Side chains at the interface of a nanobody and a Trp-rich protein

The target, a TIGR02450 family Trp-rich protein from Gammaproteobacteria: MNKINPKKLLNSKWTAVTPINKEKHFIISKMQFDEEGIVVVDCCIEAVMSKRAMTINWLDLKDESHWLQGWK

The starting binder, a nanobody (VHH): QLQLQESGPGLVKPSETLSLTCTVSGGEYSVSFGLWGWIRQPPGKGLEWIGHIDSSGTTKYNPSLENRVTISVDTSKNQFSLKLSSVTAADTAVYYCARTFVYTGKIAHRGQGTLVTVSS

Backbone model:
């Protein structure tokens, strides 16, 4: 399981373990927290090659079978 | 760890509405984010996808069921629900709630399941 601090996710680099449409390398392009600064209310990841962005549950990144930290 | 717990009546009469709730717990998970869905397995058959709801409230349903299915979210209780109208015996199945990966669409976590029997 990847160890993650969500307050440090913005601009972090990620690799899809099983790339779809050859989209392998990603960057976290958006993070938003609630008014208290505690709960993540938005997390967007963007493919480097295509610039395609999607909203994800940031907790998806904890799963090593789907995501690797860094561009591998 | 994420826990998904199905709850609702185990017996539903034909022509009535099957109503199930999934309670999401585990401290870090909110139904307001990600992709939350329902699947079912009729006795002796494979898994059938019912539908899911995303963080914007947008739903997508199995075309074979879409005119009878409603999936909704209650953020105050960290729950999401399934309503399946006009049930028949063919709707008898073990129903599971699930969290799916947004990028792949594959099941990340699944509940233990609850049997719903449609019978008079």
């Amino acid at each position: 399981m990847n160890k993650i601090n969500p307050k440090k996710l913005l601009n972090s680099k990620w690799t899809a373990v099983t790339p779809i449409n050859k989209e392998k390398h990603f960057i976290i392009s958006k993070m938003q927290f609630d008014e208290e600064g505690i709960v993540v209310v938005d997390c967007c990841i963007e493919a480097v090659m295509s610039k395609r962005a999607m909203t994800i549950n940031w907790l998806d990144l904890k799963d090593e079978s789907h995501w690797l930290q860094g561009w591998k | 760890q994420l826990q998904l717990q199905e709850s609702g009546p185990g017996l539903v009469k034909p022509s009535e509405t099957l109503s199930l709730t999934c309670t999401v717990s585990g401290g870090e998970y909110s139904v307001s984010f990600g992709l939350w869905g329902w699947i079912r397995q009729p006795p002796g058959k494979g898994l059938e996808w019912i539908g899911h709801i995303d963080s914007s409230g947008t739903t997508k349903y199995n075309p074979s069921l879409e005119n009878r299915v409603t999936i909704s979210v209650d953020t105050s209780k960290n729950q999401f629900s399934l309503k399946l109208s006009s049930v028949t015996a063919a709707d008898t199945a073990v129903y599971y709630c699930a969290r799916t990966f947004v990028y792949t669409g594959k099941i990340a976590h699944r509940g233990q399941g609850t049997l719903v029997t449609v019978s008079s």

Residues are numbered sequentially along each chain, not by an antibody scheme. The site had two neighboring parts. In one, the binder's CDR1 loop laid Glu28 and Tyr29 against the target's helical Leu59, and Phe33 against Val41 on a strand.

The other part belonged to CDR3. Binder Arg99 formed a salt bridge with target Asp60, Phe101 lay across target Asp60, Asp63 and His66, and Val102 rested on target Ile56 while making a backbone hydrogen bond to Asp60. Binder Tyr103 nestled among target Ala16, Ile20, Phe26, Met54 and Trp67 and hydrogen-bonded to the backbone of Ile20 and Glu23. Beside it, binder Thr104 touched target His66.

None of these binders was made or assayed, so every structure and binding effect is a prediction. Each trial introduced substitutions into the best binder so far, called the baseline, and was judged against it.

Trial 1 was Val102→Thr, and predicted affinity decreased. Valine had offered target Ile56 a small, branched, nonpolar surface. Threonine keeps that shape but trades a methyl for a hydroxyl, which probably suits an isoleucine neighbor less well. The variant could not be placed reliably on the target, so its own contacts were unknown.

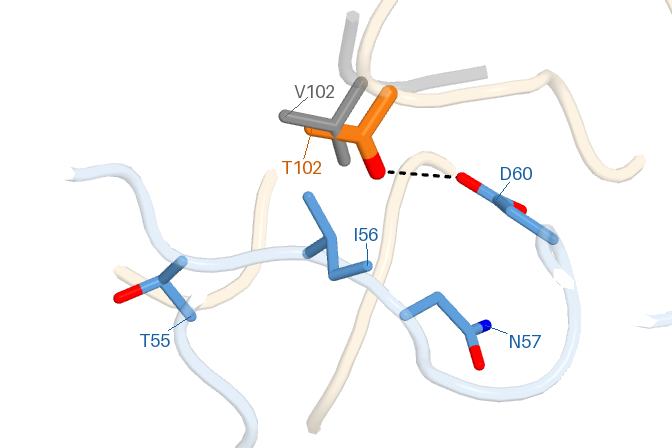
Val102→Thr near target Ile56 and Asp60, with the old side chain in gray, the new one in orange and target residues in blue. The close-ups each come from a single predicted structure, whose polar contacts are dashed; the description keeps to bonds found in a majority of the models.

Trial 2, Tyr29→Phe + Tyr103→Phe + Thr104→Asp, was disfavored by the calculation. It removed two hydroxyls, including the one on Tyr103 that likely bonded to the target backbone, and put a negative charge beside target His66. No dependable structure emerged, and the loss could not be assigned to any one substitution.

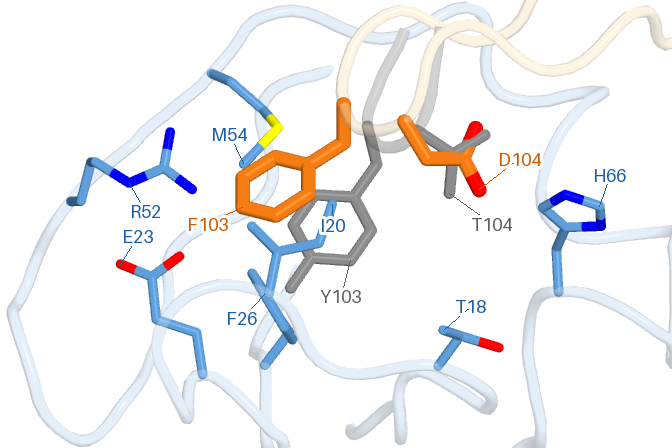
Tyr103→Phe + Thr104→Asp, laid onto the baseline's pose, near target Ile20, Glu23, Phe26 and His66.

In trial 3, Val102→Phe reduced predicted binding. Phenylalanine is nonpolar like valine but much larger, so it may not have fitted against target Ile56. The modelled complex was too uncertain to show this.

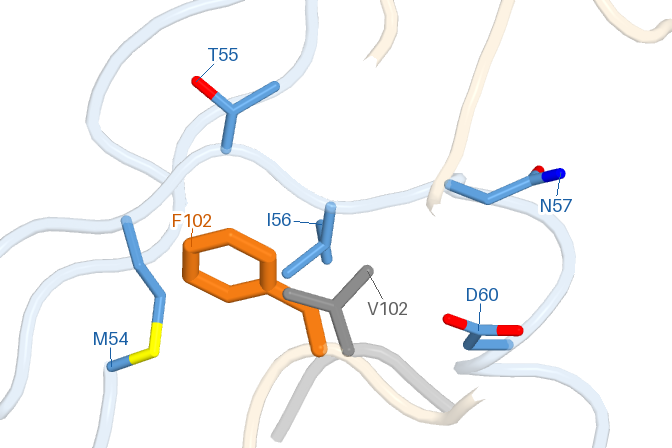
Val102→Phe near target Met54, Ile56 and Asp60.

Trial 4 made Phe101→Thr, and predicted affinity was lower. The ring had spanned target Asp60, Asp63 and His66. A short threonine probably could not cover that surface, although its position was not resolved.

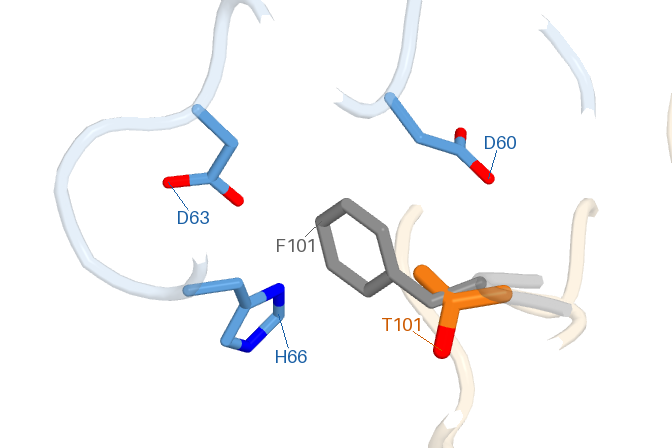
Phe101→Thr beside target Asp60, Asp63 and His66.

With Tyr29→Lys in trial 5, predicted affinity decreased. The binder's placement became uncertain, but a flexible, charged chain is plausibly a poorer partner for target Leu59 than the flat face of tyrosine.

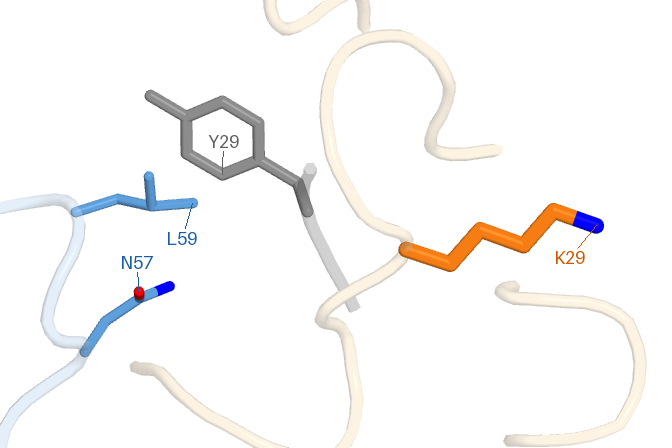
Tyr29→Lys, laid onto the baseline's pose, near target Asn57 and Leu59.

Trial 6, Phe33→Ser, left predicted binding essentially unchanged. Contact with target Val41 gave way to a backbone hydrogen bond with target Asn57. Either the two roughly balanced or the ring had contributed little. The baseline kept Phe33.

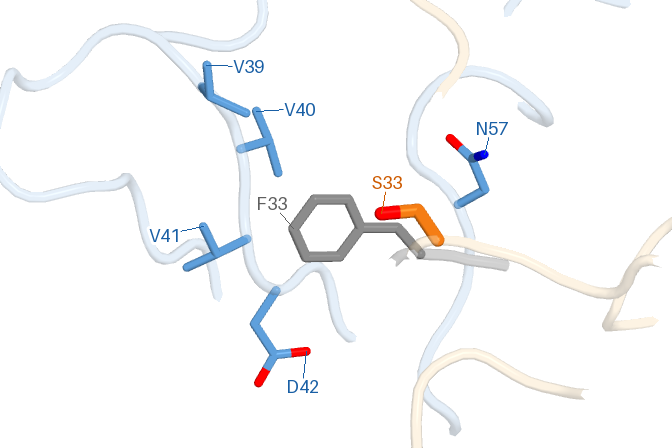
Phe33→Ser near target Val41 and Asn57.

Trial 7 tested Val102→Leu, which the calculation disfavored. No trustworthy arrangement was obtained. Leucine is only one carbon larger than valine and branches farther from the backbone, which suggests that shape mattered beside target Ile56 as well as hydrophobicity.

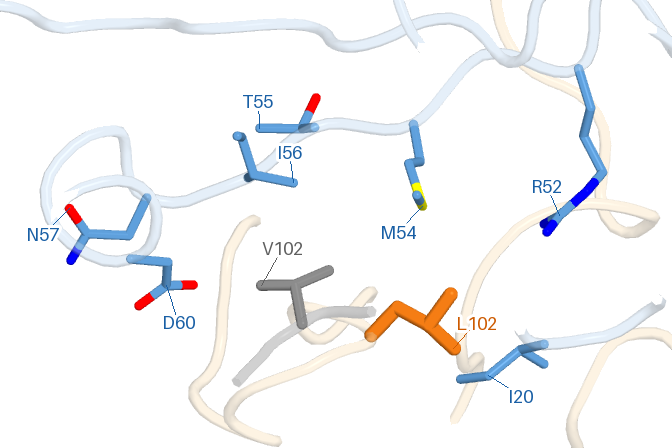
Val102→Leu near target Met54, Ile56 and Asp60.

In trial 8 the substitution was Val102→Asn, and predicted binding was reduced. Burying an amide against target Ile56 would cost it hydrogen bonds to water. That is a possible reason, though the new contacts could not be established.

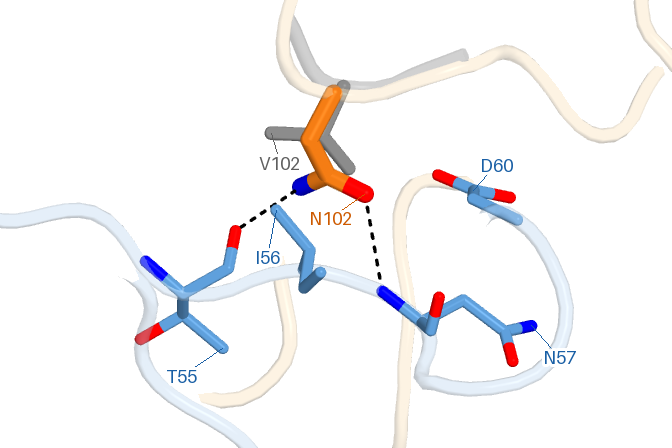
Val102→Asn near target Ile56, Asn57 and Asp60.

Trial 9 combined Gly34→Arg + Phe101→Tyr + Val102→Gln, and predicted affinity was lower. A CDR1 glycine that had only grazed target Asn57 became large and charged, while two nonpolar CDR3 contacts gained polar groups. The complex was poorly defined, and any of these changes could have been responsible.

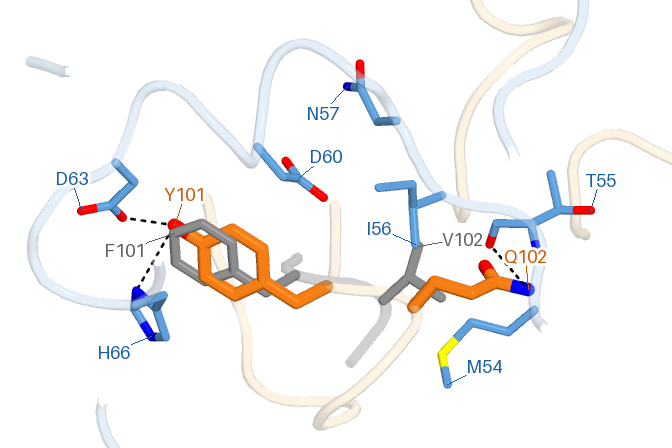
Phe101→Tyr + Val102→Gln near target Ile56, Asp60, Asp63 and His66.

After Phe33→Thr in trial 10, predicted affinity stayed about level. Threonine rested against target Val41 as phenylalanine had, so this contact apparently did not need an aromatic ring. The starting design remained the baseline.

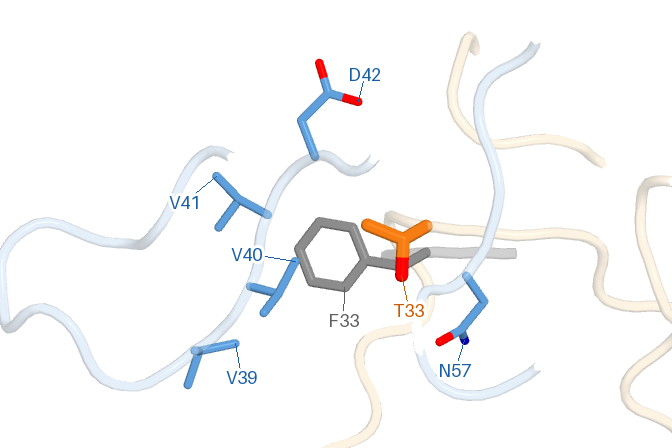
Phe33→Thr near target Val40, Val41 and Asn57.

Trial 11 was Thr100→Leu, and predicted affinity increased greatly. In CDR3, threonine had made no consistent contact with the target, and leucine only brushed target Asp60, so the contacts did not explain the gain. Leucine may have steadied the loop that presents the neighboring contact residues. This variant became the baseline.

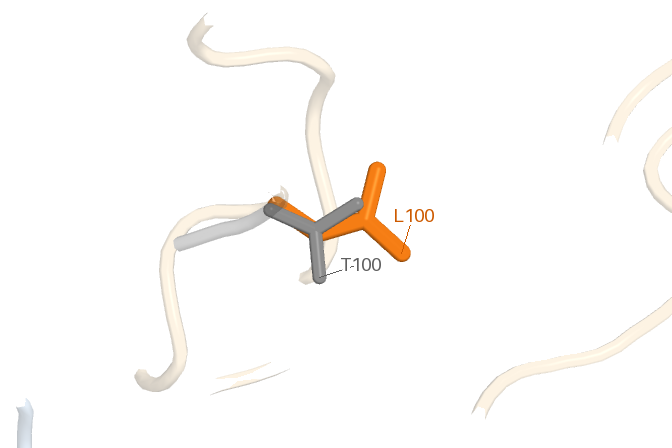
Thr100→Leu, with no target residue near enough to be drawn.

Trial 12, Val102→Trp, was strongly disfavored by the calculation. The binder had no well-defined position on the target. The bulky indole probably could not fit beside target Ile56 while preserving the backbone hydrogen bond to Asp60.

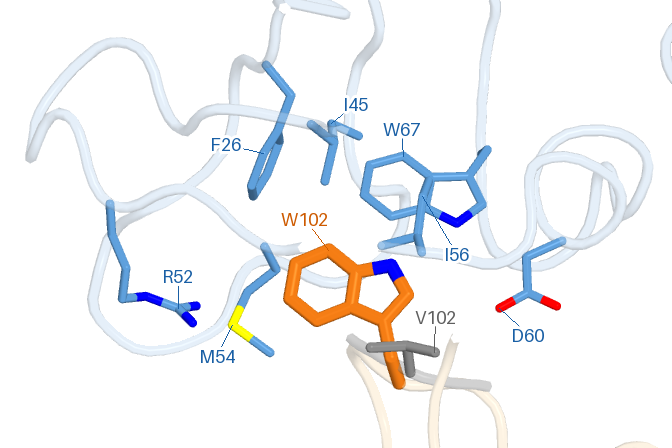
Val102→Trp among target Phe26, Met54, Ile56 and Trp67.

In trial 13, Phe101→Tyr sharply reduced predicted binding. Tyrosine kept the ring's contacts with target Asp60, Asp63 and His66 and added a hydrogen bond to Asp63. However, a hydrogen bond that binder Thr104 made to target His66 in the baseline disappeared. The hydroxyl may have shifted the loop, but this exchange alone hardly explained so large a drop. An added hydrogen bond does not guarantee a gain.

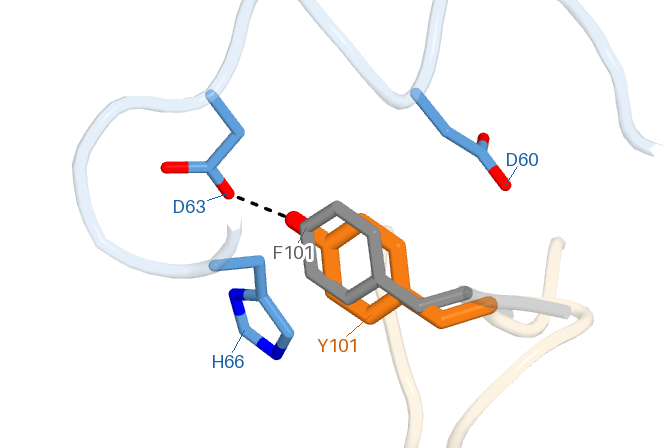
Phe101→Tyr beside target Asp60, Asp63 and His66.

Trial 14 combined Phe33→Arg + Ser55→Thr + Phe101→Gln, and predicted binding was improved. Arg33 kept the contact with target Val41 and added a hydrogen bond to the backbone of target Val40. Binder position 55, in CDR2, only skimmed the target's Thr55 before and after. Gln101 gave up target Asp63 but still lay against Asp60 and His66, and it hydrogen-bonded to the Asp60 backbone and to target Trp67.

Arginine and glutamine can both pack with their stems and bond with their tips, which may have suited these partly polar surfaces, but no substitution could be credited alone. The bond from binder Thr104 to target His66 was lost here too, so it was evidently dispensable. All three substitutions joined Leu100 in the baseline.

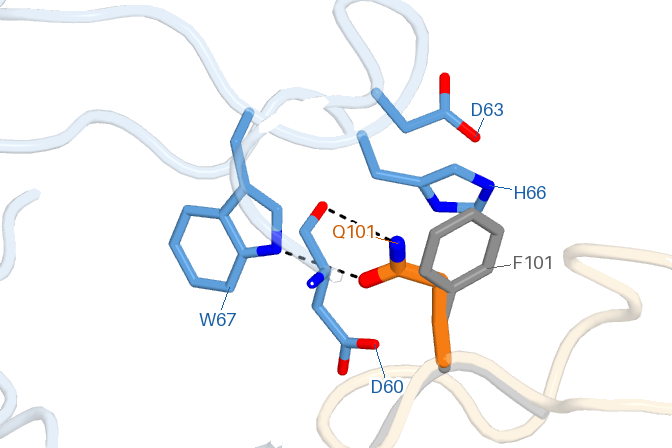
Phe101→Gln beside target Asp60, Asp63, His66 and Trp67.

Trial 15 made Arg33→Met, and predicted affinity was much lower. Methionine is long enough to lie on target Val41, but its side chain cannot donate a hydrogen bond to the Val40 backbone. No reliable complex was found. The result suggested that arginine's charged tip mattered in this baseline, even though position 33 had been tolerant in the starting design.

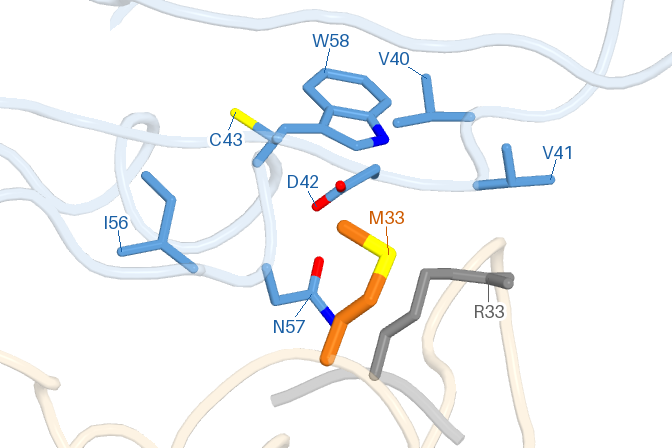
Arg33→Met near target Val40, Val41 and Asp42.

With Gln101→Pro in trial 16, predicted affinity decreased steeply. Proline has no side-chain amide to bond with target Asp60 and Trp67, and its ring restricts the backbone next to binder Val102. Either could have mattered, and the modelled placement was too doubtful to tell.

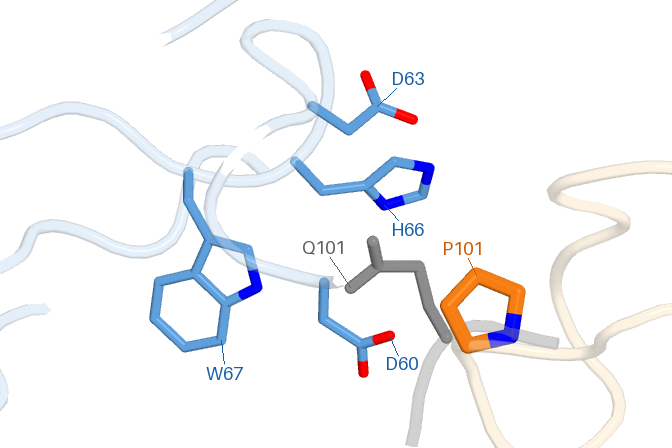
Gln101→Pro, laid onto the baseline's pose, near target Asp60, His66 and Trp67.

Trial 17, Glu28→Tyr + Arg33→Thr + Gln101→Ile, greatly reduced predicted binding. Binder position 28 moved from target Leu59 to Val39. Thr33 still touched target Val41, and Ile101 still touched target Asp60 and His66, but the hydrogen bonds from both positions were gone. Closer contact between binder Thr55 and target Thr55 did not compensate. The missing polar bonds were a plausible cause, though the substitutions were not separated.

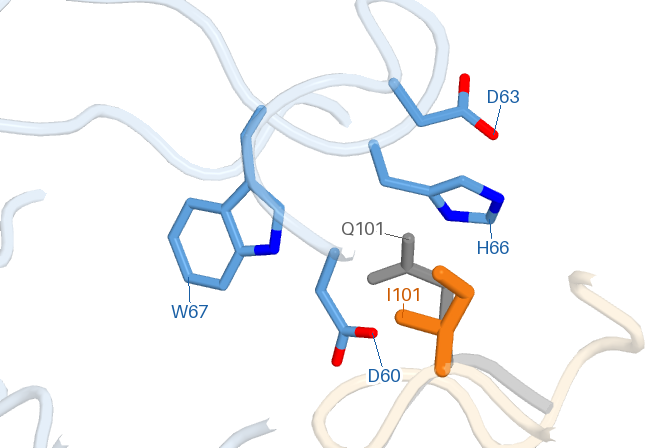
Gln101→Ile beside target Asp60, Asp63, His66 and Trp67.

The best design overall came from trial 14 and carried Phe33→Arg + Ser55→Thr + Thr100→Leu + Phe101→Gln. Its predicted affinity was far higher than that of the start, and its interface was modelled with moderate confidence. Binder Lys106 now lay against target His66, and Thr104 was no longer a main contact.

Its sequence: QLQLQESGPGLVKPSETLSLTCTVSGGEYSVSRGLWGWIRQPPGKGLEWIGHIDTSGTTKYNPSLENRVTISVDTSKNQFSLKLSSVTAADTAVYYCARLQVYTGKIAHRGQGTLVTVSS

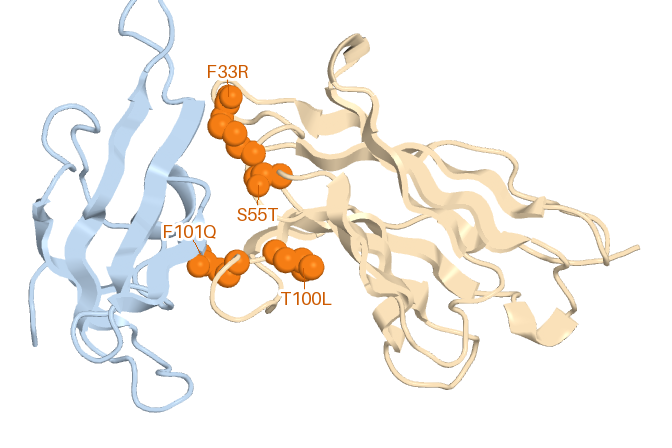
The whole final complex, with the target pale blue, the binder pale orange and side chains that differ from the start as orange spheres.

Against this target, the predictions favored a binder anchored by CDR3, with Arg99 paired to target Asp60, Tyr103 in the target's nonpolar pocket and Val102 against target Ile56. Valine outranked every replacement, whether larger or more polar. Leucine at binder position 100 gave the only gain traceable to a single substitution, despite minimal contact.

At binder positions 33 and 101, the favored combination was arginine and glutamine, long side chains that both packed and hydrogen-bonded to the target backbone. Tyrosine at binder position 29 was preferred to lysine beside target Leu59. The predictions argued against threonine, tyrosine or proline at 101, against trading Arg33 for methionine, and most consistently against added bulk or polarity at 102.